The problem at this site was how to cover exposed hydrophobic side chains while satisfying the charged groups beside them. The target, an Adh short domain containing protein from Tenebrionidae, presented an isoleucine-rich strand near a helix with both acidic and aliphatic residues. The binder was a nanobody, numbered sequentially like the target. All structures and binding effects here were predictions from modelling, not measurements.

Target sequence: MKANNINGHIIHINSIFGHNVPNYPNLNVYPASKYAVTALTETLRQELNQLGSKIRITSVSPGLVETELTTLNKKLTPDLKASLEKMPIIKSEDIADGVVYVLSTPEHVQVHELMIKPVGETY

Starting nanobody: QVQLQESGGGLVQAGGSLRLSCAASGRTLNIEVMGWFRKAPGKEREFVAAIRIRRDRIYYADSVKGRFAFSRDNAKNTVYLQMNSLKPEDTAVYYCVAIPIHILPDHGVLIPFYWGQGTQVTVSS

Computed backbone of the complex, before any changes:
């Protein structure tokens, strides 16, 4: 889990697999680890609230990034690899737009989840 | 690793101006966001301004809009914060932040935050 605590604002980076379990062979371990990140983010948020902390926490969940596709393709059957290579992807600049938006929100605003998916993704 | 060097802080009278600089060095290739945060005594660190490097989009906190101007020198990975019409409430340590986005084959997406050591701005009445 990658957490960045900045000015009372923790940003966790997650993936779309943290919110969905795709019906693809050999991916079932990968979504489980990402679901754990989602649950830990919410657990931390609730603990901060119980402590009366003003620290905000946001989970940023980009869609499939090119690097994740490359890593997954090394572990996949040829049929699944071909299917994933047709999926549209999210780029680093798309993620950066999301991060700046979250950082710039007013102190009273808690963005719980920012999910950024490419148009045309069937997921 | 990214190193940040801040400069330009100091003591100024209310209504005056200061210009902060922050130069990024080291592994700067994937820096997507640079920004400024400030910490006043007894308060949490707060957002001041940030710039999207590749899209030249600048974001300001409401408390500084119209008084502060953010700019960058594309050639040197350096950002500036021109602070005008300064008020005693602007007194704080100002921190520069650089936020790269690394897309790595084996690790996915990494978004480390790099911070400067801070520069003191003091606005006297």
């Amino acid at each position: 889990m990658k957490a960045n605590n900045i000015n009372g604002h923790i940003i966790h980076i997650n993936s779309i697999f943290g919110h969905n379990v795709p019906n693809y062979p050999n991916l079932n371990v990968y979504p489980a680890s990402k679901y754990a990140v989602t649950a830990l983010t919410e657990t931390l948020r609730q603990e901060l609230n119980q402590l009366g902390s003003k620290i905000r926490i946001t989970s940023v969940s980009p869609g499939l990034v090119e690097t994740e596709l490359t890593t997954l393709n090394k572990k996949l059957t040829p049929d699944l690899k071909a299917s994933l290579e047709k999926m549209p992807i999210i780029k680093s600049e798309d993620i950066a737009d999301g991060v700046v938006y979250v950082l710039s929100t007013p102190e009273h605003v808690q963005v719980h989840e920012l999910m950024i998916k490419p148009v045309g993704e069937t997921y | 690793q990214v190193q940040l060097q801040e400069s330009g802080g100091g003591l100024v009278q209310a209504g005056g101006s200061l210009r902060l600089s922050c130069a990024a060095s080291g592994r700067t290739l994937n820096i997507e966001v640079m920004g400024w945060f400030r910490k006043a005594p007894g308060k949490e660190r707060e957002f001041v301004a940030a710039i999207r490097i590749r899209r030249d989009r600048i974001y300001y906190a409401d408390s500084v809009k119209g008084r502060f101007a953010f700019s960058r020198d594309n050639a040197k990975n350096t950002v500036y914060l021109q602070m005008n019409s300064l008020k005693p409430e602007d007194t704080a340590v100002y921190y520069c932040v650089a936020i790269p986005i690394h897309i790595l084959p084996d690790h996915g997406v990494l978004i480390p935050f790099y911070w400067g050591q801070g520069t003191q701005v003091t606005v006297s009445s």

In the starting model, the nanobody's CDR2 arginines R52 and R55 formed salt bridges with the acidic part of the target helix. CDR3 lay across target I13, V65, I95 and L103. Each step was compared with the baseline, the best design up to that point.

## Step 1: CDR2 and CDR3

R52W+I103Q+F113S came out behind in the prediction, with no reliable pose. The mutations removed R52's salt bridge to target D97 and put polar groups where I103 had met target V65 and F113 had met target L103. Any of these could have been responsible.

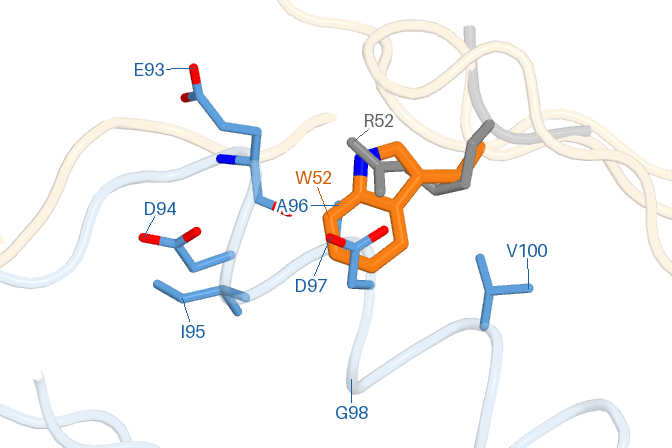
R52W overlaid on the earlier pose near target E93, D97 and V100, with the old side chain gray, the new one orange and target residues blue. Dashes in these pictures mark polar contacts in a single prediction; only those that persist from model to model count as bonds in the text.

## Step 2: Position 111

I111V, in CDR3, was predicted to be neutral. The pose shifted, and valine kept the contact with target I13 while adding packing and a backbone hydrogen bond to target I11. Nanobody E32 lost touch with target A96, perhaps offsetting the gain. The baseline stayed.

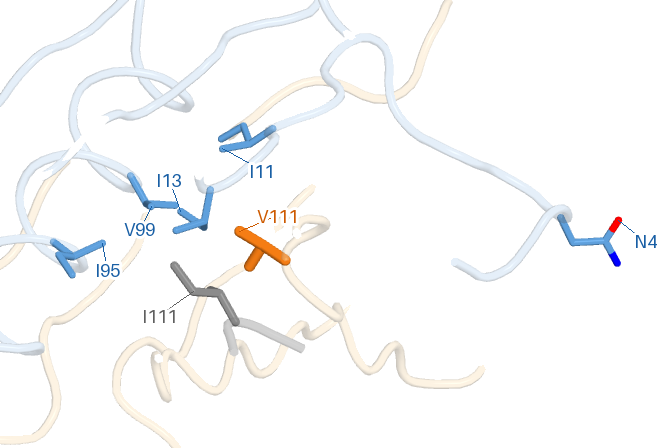
I111V beside target I11 and I13.

## Step 3: Positions 54, 105 and 108

Predicted binding was weaker with R54S+P105G+G108F, and the complex could not be placed confidently. R54 and G108 had only grazed the target, whereas P105 had rested on target T67. Added bulk or loop flexibility might have mattered, but the causes could not be separated.

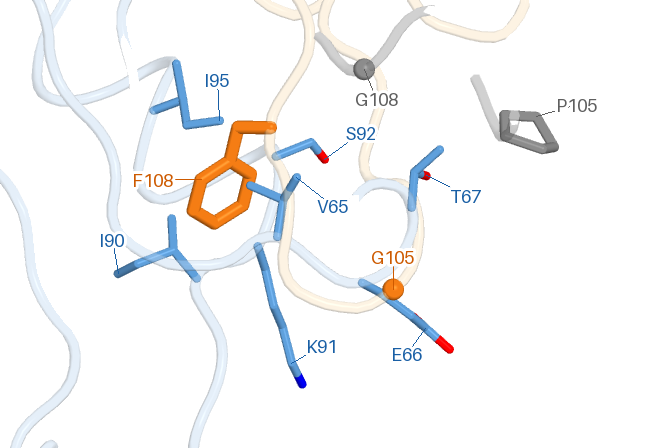
G108F and P105G overlaid on the earlier pose near target V65, T67 and S92.

## Step 4: Positions 52, 103 and 113

R52F+I103D+F113S was predicted to be deleterious and gave no dependable pose. Phenylalanine could not replace the salt bridge to target D97, aspartate put a charge where isoleucine had packed against target V65, and the ring at 113 was gone again.

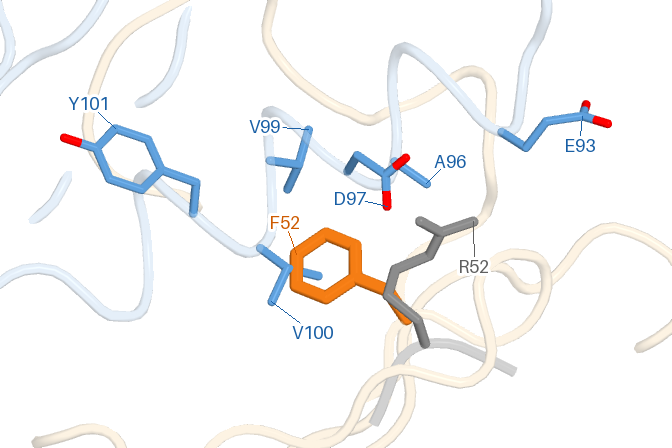
R52F overlaid on the earlier pose near target A96, D97 and V100.

## Step 5: Position 113

F113T alone came out behind in the prediction. The model no longer settled on a pose, which suggested that a small polar side chain could not replace the ring against target L103. Losing that ring might also have been enough to explain steps 1 and 4.

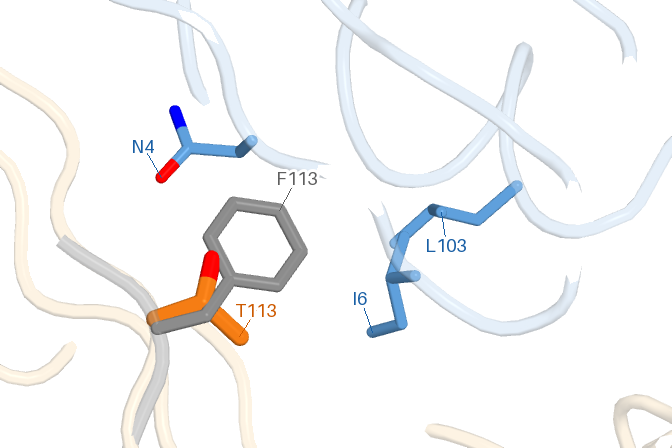
F113T overlaid on the earlier pose near target I6 and L103.

## Step 6: Positions 55, 103 and 105

With R55Y+I103V+P105I, predicted binding was weaker and the pose uncertain. Tyrosine lacked the charge that had paired R55 with target D94 and D97, a plausible cost, although both CDR3 mutations also altered residues lying on target T67.

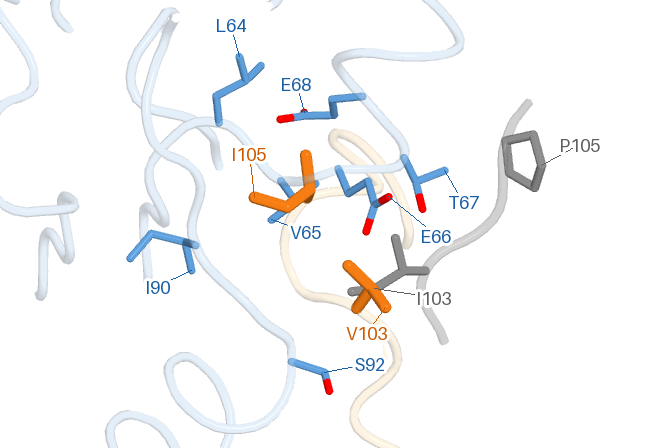
P105I and I103V overlaid on the earlier pose near target V65 and T67.

## Step 7: Position 52

R52T came out far ahead in the prediction and became the baseline. Threonine kept the packing on target A96, D97 and V100, and a hydrogen bond to that aspartate replaced the salt bridge. Nanobody V33 gained contact with target A96 as E32 lost it, while R55 packed against target D94 and H102 against target T67. A compact side chain probably let the neighbouring residues fit the helix better.

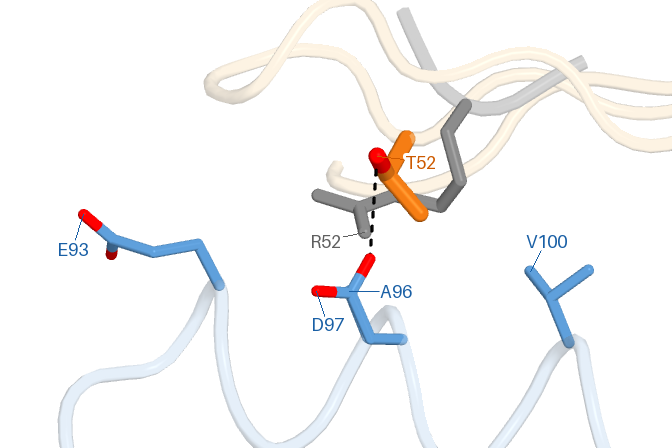
R52T beside target A96, D97 and V100.

## Step 8: Positions 52, 54 and 113

T52W+R54K+F113H was predicted to be strongly deleterious, leaving no credible pose. Tryptophan put bulk where threonine had bonded to target D97, and lysine altered the residue now paired with target E93. Histidine offered a more polar ring to target I11 and L103. Blame could not be assigned to any one.

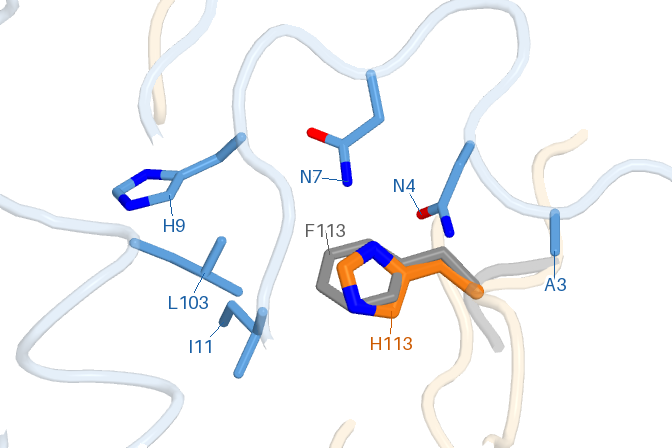
F113H overlaid on the earlier pose near target I11 and L103.

## Step 9: CDR1 and CDR3

Predicted binding was stronger for I31T+H102P+G108D+I111V, and all four were carried forward. D108 reached target H12 and N14 and hydrogen-bonded to the backbone of target S15, where glycine had made no lasting contact. Residue 102 left target T67 and brushed target I13, and residue 31 stayed clear of the interface.

V111 kept the contacts with target I11 and I13 that isoleucine had by then acquired, while I103 lost its backbone bond to target T67. The benefit could be credited only to the set.

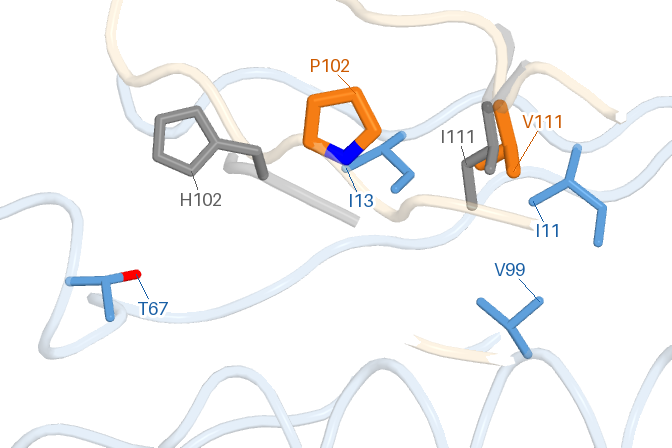
I111V and H102P near target I11, I13 and T67.

## Step 10: Position 108

D108S left predicted binding essentially unchanged and was not kept. Serine gave up the contacts with target H12, N14 and S15 and touched target V37 instead. Aspartate's particular interactions therefore seemed dispensable.

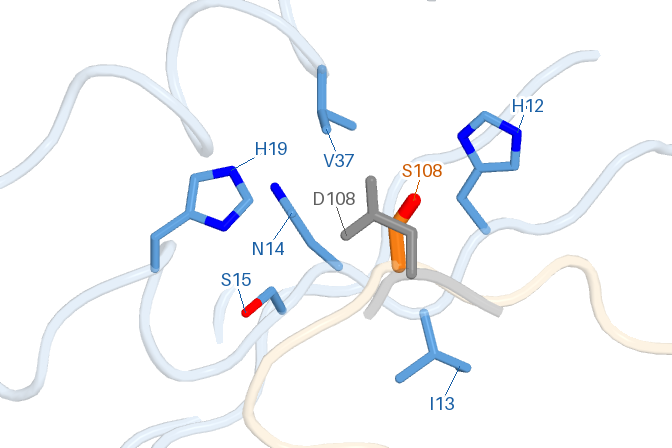
D108S near target H12, N14, S15 and V37.

## Step 11: Position 100

P100A, in CDR3, was predicted to be neutral, so the baseline stood. Neither residue steadily touched the target. Nearby contacts were traded, with nanobody I101 gaining target I95 and nanobody I103 losing target I13 and E68, among other shifts.

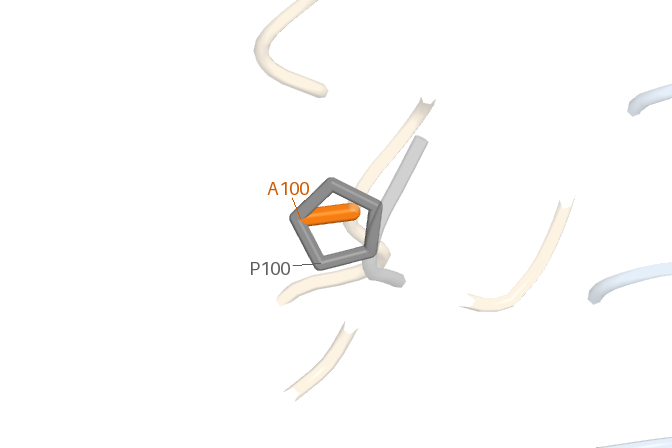
P100A, with no target residue close enough to draw.

## Step 12: Positions 54, 99, 108 and 113

R54K+I99T+D108G+F113V came out far behind in the prediction, without a trustworthy pose. R54 had bonded to target S92 and E93, and D108 to target S15, while I99 had only skimmed target L103. Given step 5, removing the F113 ring from that leucine was a likely contributor, though it was not isolated here.

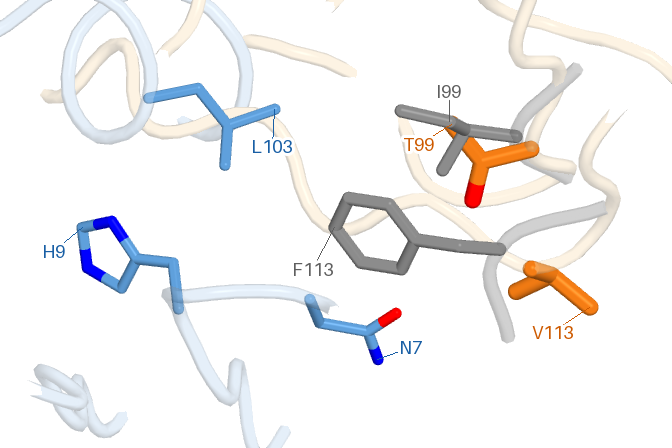
F113V and I99T overlaid on the earlier pose near target N7, H9 and L103.

## Step 13: CDR3 prolines

P100A+P105G+P112R was predicted to be beneficial and became the baseline. Positions 100 and 112 made no steady target contact before or after. P105 had formed backbone bonds with target I16 and F17 and packed on target E68, T71 and L72, whereas glycine merely grazed target Y30.

Meanwhile, nanobody L104 gained packing on target P62 and V65, and P102 on target I13, although R54 lost its salt bridge to target E93. Removing prolines may have let the loop reseat itself, but the contacts alone did not explain the gain. P100A by itself had been neutral.

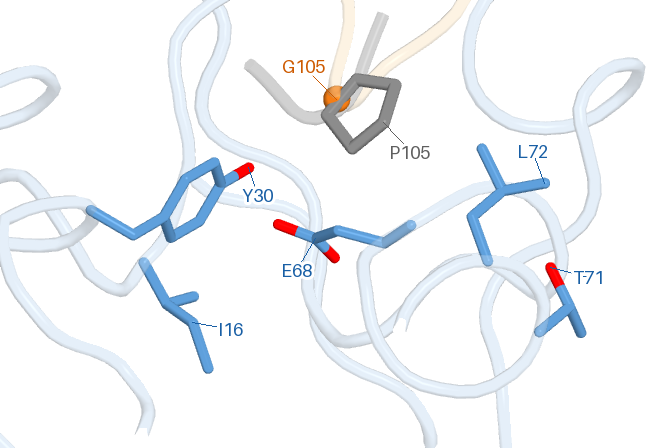
P105G near target I16, Y30, E68, T71 and L72.

## Step 14: Positions 52, 111 and 112

Predicted binding was much weaker with T52R+V111I+R112K, and no convincing pose emerged. Restoring the long arginine beside target A96 and D97 reversed step 7, making it the leading suspect. However, residue 111 on the target strand and the noncontacting residue 112 changed with it.

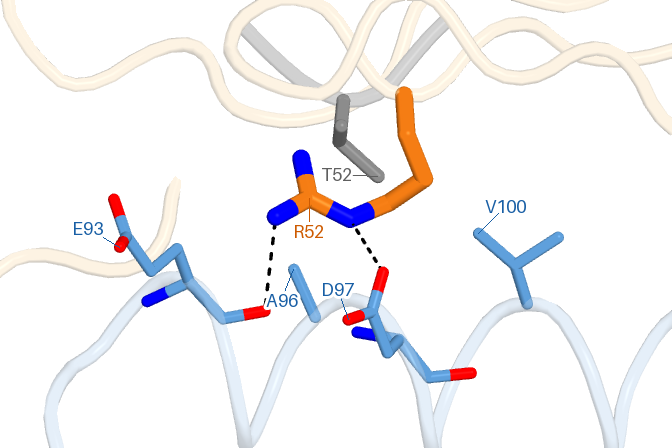
T52R overlaid on the earlier pose near target A96, D97 and V100.

## Step 15: Positions 107, 108 and 111

H107G+D108S+V111I came out behind in the prediction and was dropped. The pose shifted, and I111 packed on target I13 and V99 but lacked valine's packing and backbone bond with target I11. G107 only brushed the target around T67, and residue 108 had no steady contact in either design. Nanobody Y59 also lost its bond to target D97.

Losing the strand pairing may have hurt, but isoleucine had supported that bond before step 9, so any penalty from it probably depended on the surrounding loop.

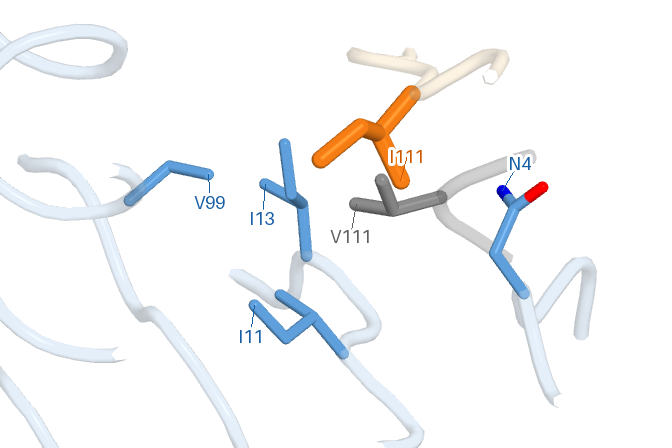
V111I beside target I11, I13 and V99.

## The design and its site

The best design came from step 13 and carried I31T+R52T+P100A+H102P+P105G+G108D+I111V+P112R. Its interface was modelled confidently, and its predicted binding was far stronger than that of the starting nanobody.

Final nanobody: QVQLQESGGGLVQAGGSLRLSCAASGRTLNTEVMGWFRKAPGKEREFVAAITIRRDRIYYADSVKGRFAFSRDNAKNTVYLQMNSLKPEDTAVYYCVAIAIPILGDHDVLVRFYWGQGTQVTVSS

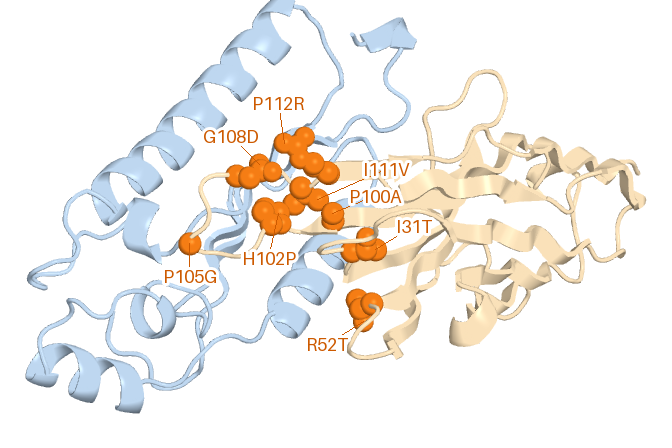
The final complex, with the target pale blue, the binder pale orange and side chains that differ from the start as orange spheres.

Against the target helix, the predictions favored a compact threonine at nanobody position 52. Around it, the final model used R55 and R57 to pair with target D97, R55 also to pair with target D94, and Y59 to hydrogen-bond to target D97. Nanobody V33, F47 and A50 covered target V100.

Along the target strand, the favored design paired the backbones of nanobody V109 and V111 with target I13 and I11. Aliphatic I101 and L104 packed on target I13, with the leucine also reaching target P62 and V65. Position 108 tolerated either aspartate or serine.

The predictions favored keeping phenylalanine at nanobody position 113 against target L103, since every variant lacking it lost a reliable pose. They also argued against arginine at 52 and, less directly, against aromatic bulk there or removing the charge at 55.